# Editing a minibinder against a Bacillus DUF4352 protein

The binder covered a surface made mostly of loops, with a short stretch of strand, on a DUF4352 domain-containing protein from Bacillus. Aromatic rings lay there among acidic and other polar side chains, facing helices 3 and 4 of the 79-residue binder.

Target sequence: MLYQNPPLIEVNQEQDHNGYKMIVKKIEIADKETLVYFTAKNDATAAFNFYDFNSKLIVNGQQLEYQDNYEAKYPKIPQGMMPGVTSDAVLTFPKLPIEQGELQLILEGSSENYDITLEPFNYKIKF

Starting binder: SLLDEIYALADKFPDEKVQAEGRFLVRKAEKASGLEQFDLMMEALKYLFIQAEGSISLQKQVYSLIKKDFREYKEFKAQ

Predicted complex (target, then binder):
């Protein structure tokens, strides 16, 4: 067996909304799924809630459905992530077709400070 | 009301301890007003959100109420 290395898209893009930082590191196209590796950093003053189930991956005008893969035990952003905390996490989506193009990733979270409304973290990624 | 909706959502959780704690937090918020009431509603929603781990259905329902809570806060502040 001499083949297999899954295609890997290096991303390394950061979005910063009000001190809540979301860094998309890379996207792995595995045999049956797409894995999004990212880091959340809370450099604000209130806790952060990440809504993984609302994450969107859009390619060729079609949205891939977020997959809930609890049995795989991929790291998750903790609920109520406190100021000063950095956490790595992985999101799972259905497998991307291997094509040139652009994908859009949309991540959503909120501040526990009512006076802060966070825009979605939006990434455009060419591959 | 949003407090009634949070109370009803707490009763949908399978764990009786979660139901009881959710109801307690809602009743605590019911006794407050103004900004304090919003802080206590967020405490209730945050608790339920943590307890909804492992259930996308419950997570989405809590999320929907969190969004409604932020909208009501903005309306309250605009007065």

All structures were modelled, so every effect on binding is a prediction rather than a measurement. Each design was made from the best so far, called the parent, and compared with it.

## 1. F38D

With F38D, binding was likely to be far poorer. In helix 3, F38 had rested against target Y114 and hydrogen-bonded to it through the backbone. The variant could not be placed reliably, perhaps because aspartate added negative charge near an acidic loop.

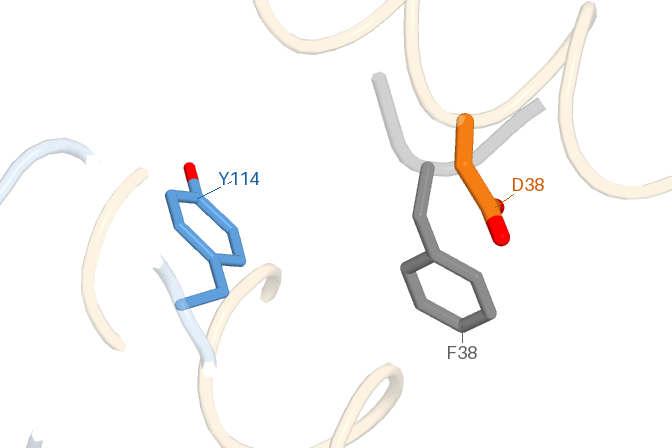
F38D beside target Y114, with the old side chain gray, the new one orange and target residues blue. Here and below, any dashes link polar atoms that lie close in one sampled model; the text counts only contacts that most of the models share.

## 2. F49D

With F49D in place, predicted binding was much weaker than the parent's. Further along helix 3, F49 had lain against target Y51, F53 and Q79. No dependable complex emerged, possibly because a carboxylate is costly to bury beside those rings.

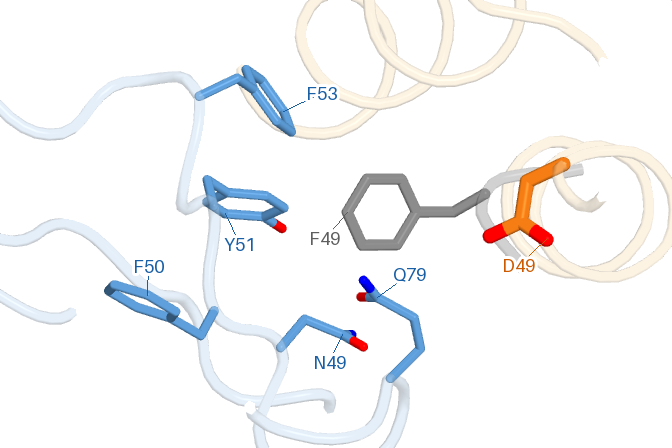
F49D, laid onto the parent's pose, with target Y51, F53 and Q79.

## 3. F38Y, K46F, I50A, F70W

Versus the parent, this variant was probably a far weaker binder. Binder F38 and F70 had touched target Y114, I50 had met target Q79, and K46 had formed a salt bridge with target E112. Phenylalanine cannot keep that bridge, but the uncertain placement left no edit individually to blame.

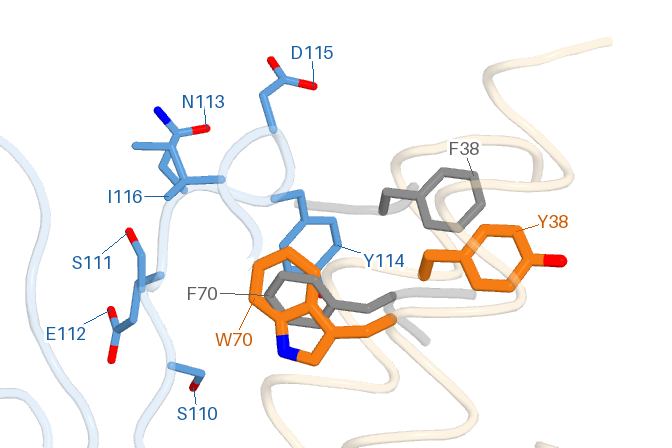
F70W and F38Y near target E112, Y114 and D115.

## 4. M42K

After M42K, the binder showed a predicted gain in affinity. Methionine in helix 3 had simply leaned on target Y114. Lysine kept that contact and added a hydrogen bond to the backbone of target E112, suggesting that a long chain with a positive tip suited this acidic loop. The gain came even though binder F38 left target Y114 and binder I56 left target F53. This became the parent.

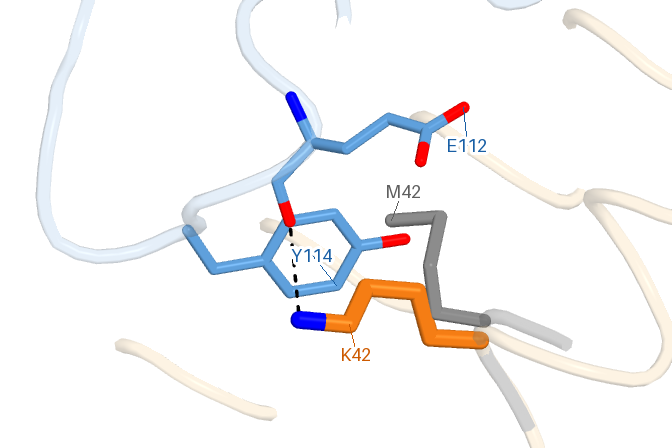
M42K with target E112 and Y114.

## 5. F49Q, F70Q

With F49Q and F70Q, binding was likely to be better. Binder Q49 gave up target Y51 and F53 but stayed against target Q79, hydrogen-bonding to it through its own backbone. In helix 4, Q70 kept target Y114 and lost T117. Elsewhere, the binder's I50 backbone bonded to target Q79, binder K74 bonded to target T117, and binder I56 returned to target F53. Neither phenylalanine was evidently essential, and both edits were carried forward.

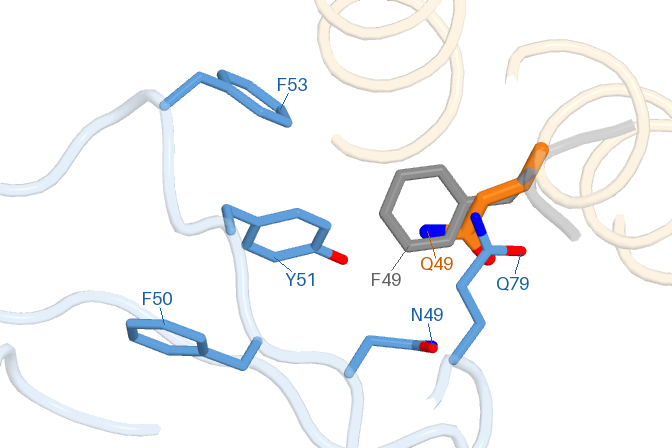
F49Q among target Y51, F53 and Q79.

## 6. E53Y, Y63I, D69W, K77Y

With these edits in place, modelled binding was far weaker. Binder E53, in a loop, had paired with target K76, and binder K77 with target D115. Binder Y63 had hydrogen-bonded to target N54 and E108, and binder D69 to target Y114. Replacing so much polar chemistry plausibly explained why the model found no settled arrangement.

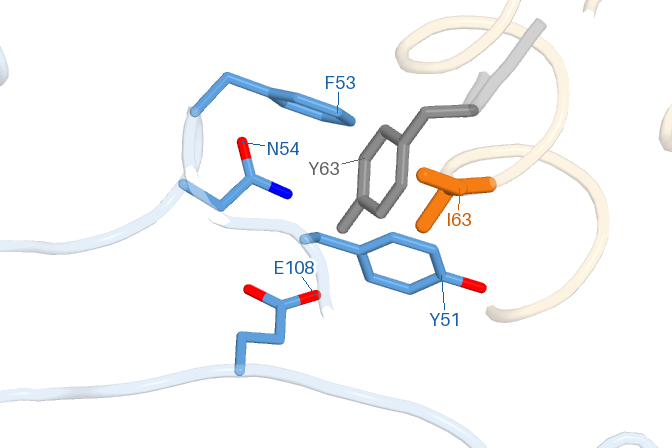
Y63I with target Y51, F53, N54 and E108.

## 7. K42A, I56F

This variant was probably much weaker than the parent. Binder A42 still touched target Y114 but could not bond to the target's E112 backbone. In helix 4, F56 met target F53 and Y66 as isoleucine had. The lost bond was the visible change, although the bulkier ring may also have fitted poorly.

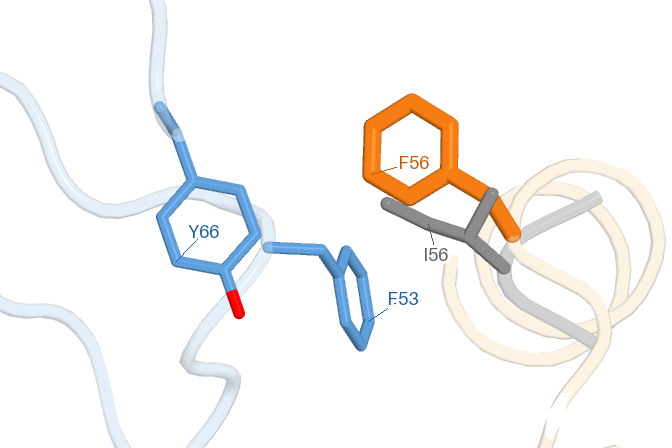
I56F against target F53 and Y66.

## 8. K42D, K46Y

After K42D and K46Y, the binder showed a large predicted loss in affinity. Both the backbone bond and the salt bridge to target E112 disappeared, and binder I56 left target F53. New hydrogen bonds, from binder Y46 to target Y114 and binder Q49 to target N49, did not compensate. Trading two positive charges for a negative one probably suited this acidic loop badly.

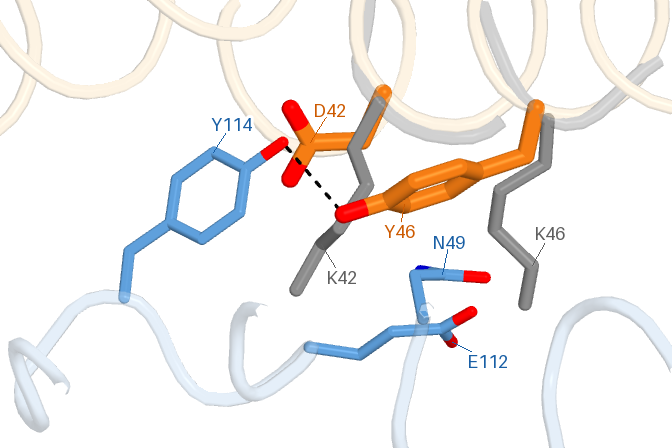
K46Y and K42D with target N49, E112 and Y114.

## 9. I50S, D69Y, Q70N, K77G

With these edits, binding was likely to be far poorer, and the binder's position was unresolved. Binder D69 and Q70 had flanked target Y114, K77 had paired with target D115, and the I50 backbone had bonded to target Q79. Losing the D69 hydrogen bond and K77 salt bridge, as in design 6, may have mattered.

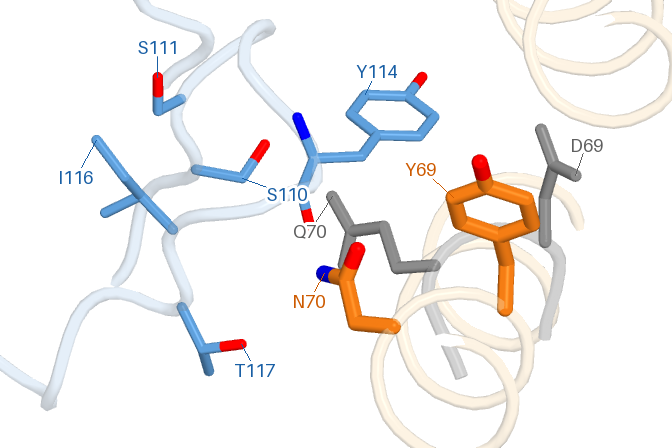
Q70N and D69Y near target Y114, I116 and T117.

## 10. I50E, Q59A, Y63F, Y73L

With this set in place, predicted binding was much weaker. The edits removed the hydroxyls by which binder Y63 bonded to target N54 and E108, and binder Y73 to target D115. They also shortened Q59 beside target F53 and put an acid near target Q79. Without a trustworthy complex, these effects could not be separated.

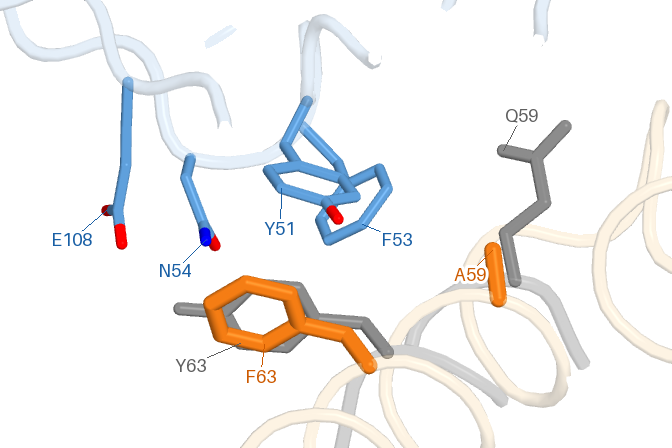
Y63F and Q59A with target Y51, F53, N54 and E108.

## 11. S33E, K42R, Q49M, Q59G

This variant was probably about as good a binder as the parent, which was retained. Binder M49 recovered contact with target Y51 and F53, while G59 hardly reached F53. Binder R42 lay against target E112 and Y114 without the backbone bond, and loop position 33 made no lasting contact. Several other polar links went, including binder E53 to target K76, so added packing may have offset them.

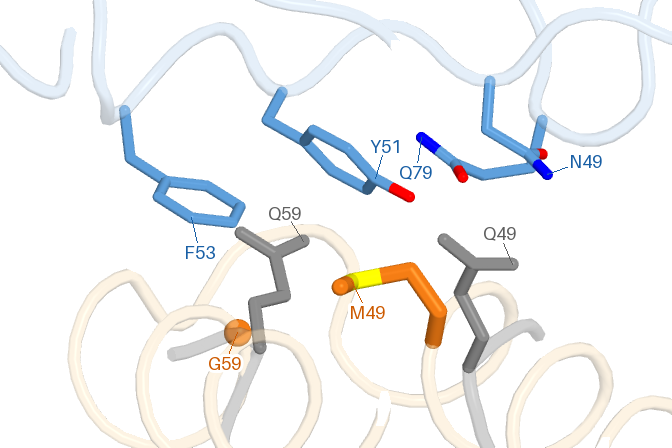
Q49M and Q59G with target Y51, F53 and Q79.

## 12. K46S, K77Q

After K46S and K77Q, the binder showed a predicted loss in affinity. The lysines had formed salt bridges with target E112 and D115 respectively, and their neutral replacements only grazed those acids. Packing on target F53 and N54 also thinned. The pair of charges appeared useful, though their shares were unknown.

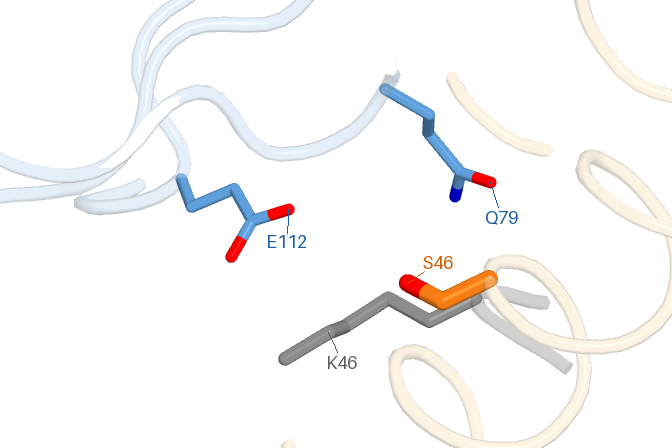
K46S with target Q79 and E112.

## 13. A20E, K31Q

With A20E and K31Q, binding was likely to be comparable. Both sat in helix 2, with no persistent target contact before or after, which fitted the neutral result. Neither was kept.

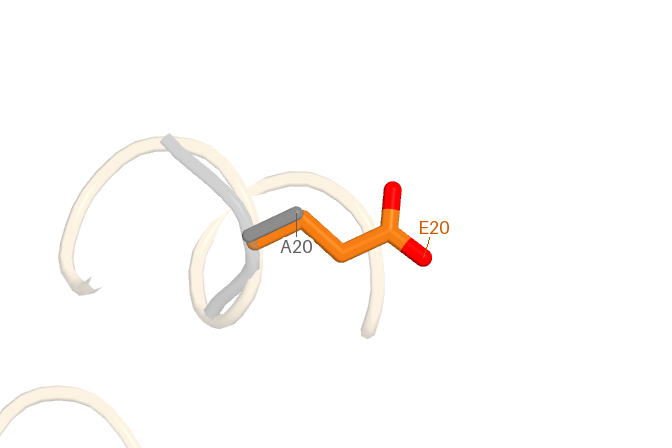
A20E, with no target residue close enough to draw.

## 14. Q19R, Q49S, Y63R, K74L

With these edits in place, predicted binding was stronger than the parent's. Binder R63 stayed against target Y51 and F53, hydrogen-bonded to Y51 and formed a salt bridge with target E108, while leaving N54. Arginine's flat, charged end can suit such a mix of rings and acid.

Binder S49 kept the backbone bond to target Q79 and added a side-chain bond, though the I50 backbone bond went. Binder L74 lost lysine's bond to target T117, but binder Q70 now bonded to T117 and the backbones of target Y114 and I116. In helix 2, R19 made no regular contact. All four edits were carried forward, with none individually credited.

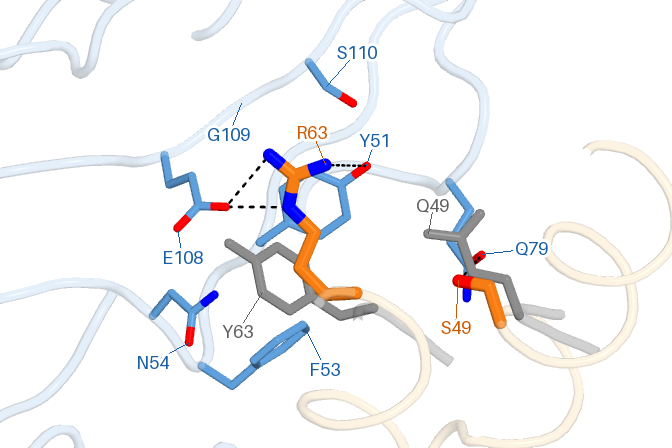
Y63R and Q49S with target Y51, F53, Q79 and E108.

## 15. K42M, S49N, S55N, R63Y

Versus the parent, this variant was probably far weaker. Binder M42 lost the bond to the target's E112 backbone, N49 touched target Q79 without bonding, and Y63 reduced the salt bridge with target E108 to a hydrogen bond. Loop position 55 stayed clear of the target. Binder E53 and K67 also lost their salt bridges, and new bonds from binder F38 and K60 apparently could not make up the difference.

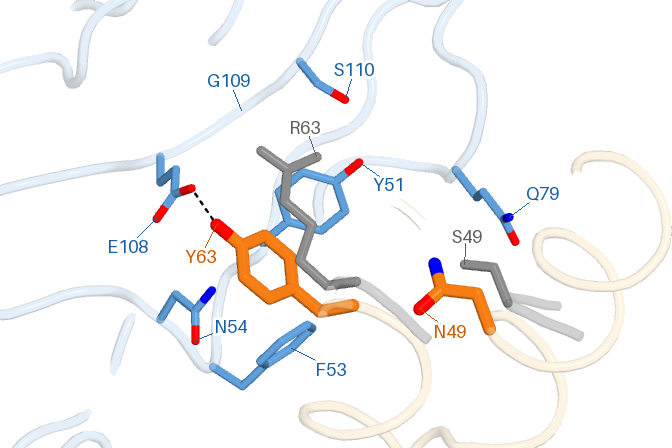
R63Y and S49N with target Y51, F53, Q79 and E108.

## 16. K28A, I50L, R63Y, Q70K

After these edits, predicted affinity was level with the parent's, and the parent stayed. Binder Y63 again hydrogen-bonded to target E108, and the E53 and K67 bridges again went. Binder K70 kept the bonds to target I116 and T117 but lost that to Y114. Binder position 50 only brushed target Q79, and position 28 made no stable contact. The contacts did not explain the tie, but R63Y alone seemed unlikely to account for design 15.

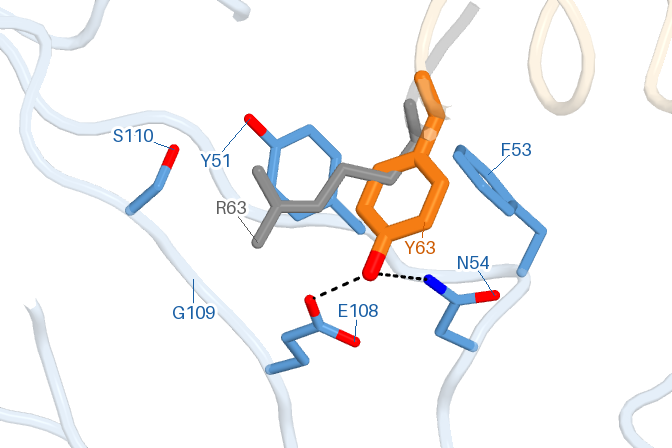
R63Y with target Y51, F53 and E108.

## 17. Q59L, Y73F

With Q59L and Y73F, binding was likely to be far poorer, with no convincing placement. Binder Q59 had lain against target F53, while Y73 had rested on target Y114 and D115 and hydrogen-bonded to D115. Since glycine at 59 had been tolerated in design 11, the missing hydroxyl was the likelier suspect, although leucine could have contributed.

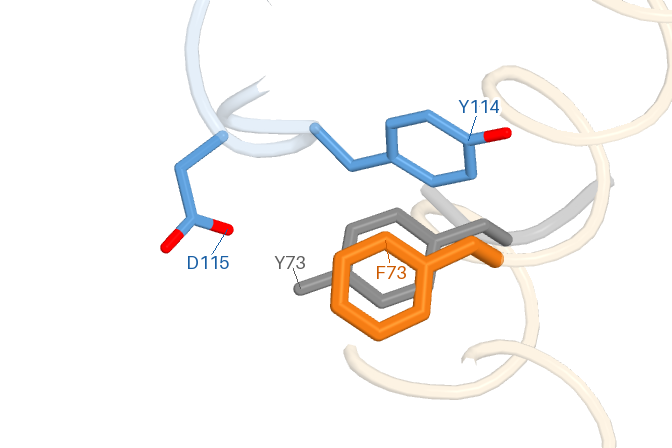
Y73F with target Y114 and D115.

## 18. K42R, K46G

With K42R and K46G in place, modelled binding was much weaker. Binder R42 touched only target Y114, and G46 lost its hold altogether, leaving neither engaged with target E112. The S49 backbone bond and K67 salt bridge also went. Arginine at 42 had been tolerated in design 11, pointing toward K46G, which removed a charge and may have loosened the helix.

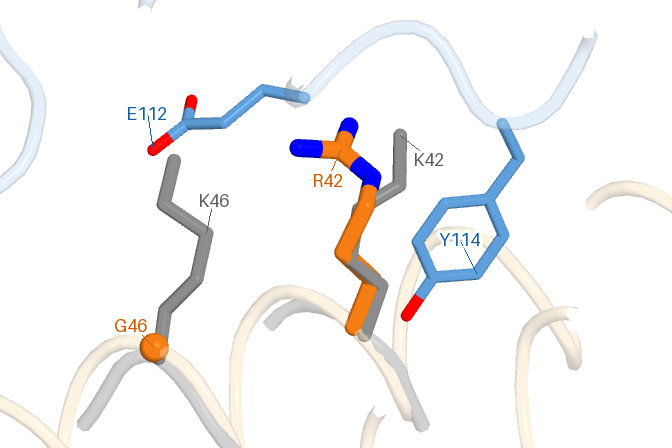
K42R and K46G with target E112 and Y114.

## The final design

Design 14 was the best overall, carrying Q19R, M42K, F49S, Y63R, F70Q and K74L. It was predicted to bind far better than the start, with a confidently modelled interface.

Final binder: SLLDEIYALADKFPDEKVRAEGRFLVRKAEKASGLEQFDLMKEALKYLSIQAEGSISLQKQVRSLIKKDQREYLEFKAQ

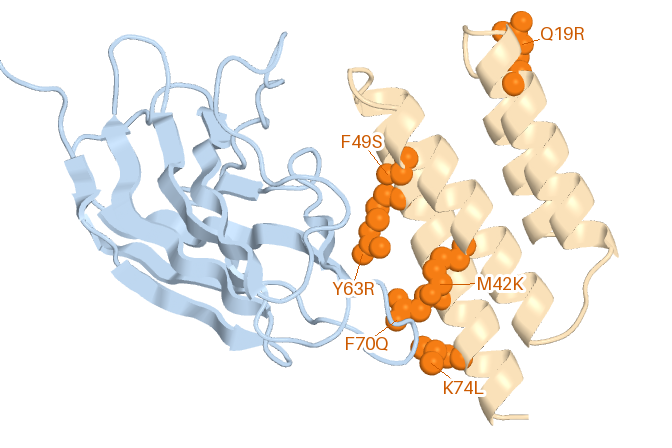
The final complex, with the target pale blue, the binder pale orange and side chains that differ from the start as orange spheres.

## What this target wants

The predictions favored positive side chains facing the target's acids: binder K42 and K46 at E112, R63 and K67 at E108, and K77 at D115. Only M42K was isolated as a gain, and tyrosine remained workable at 63.

Around target Y114, they favored packing combined with hydrogen bonding, supplied by binder D69, Q70 and Y73. Binder I56, Q59, K60 and R63 covered target F53, a small neutral polar residue at 49 suited target Q79, and binder E53 paired with target K76.

The predictions argued against aspartate at binder positions 38 and 49. Less directly, since the edits came in groups, they disfavored losing the positive charge at 42, 46 or 77, putting aromatic rings at 69, and removing the Y73 hydroxyl.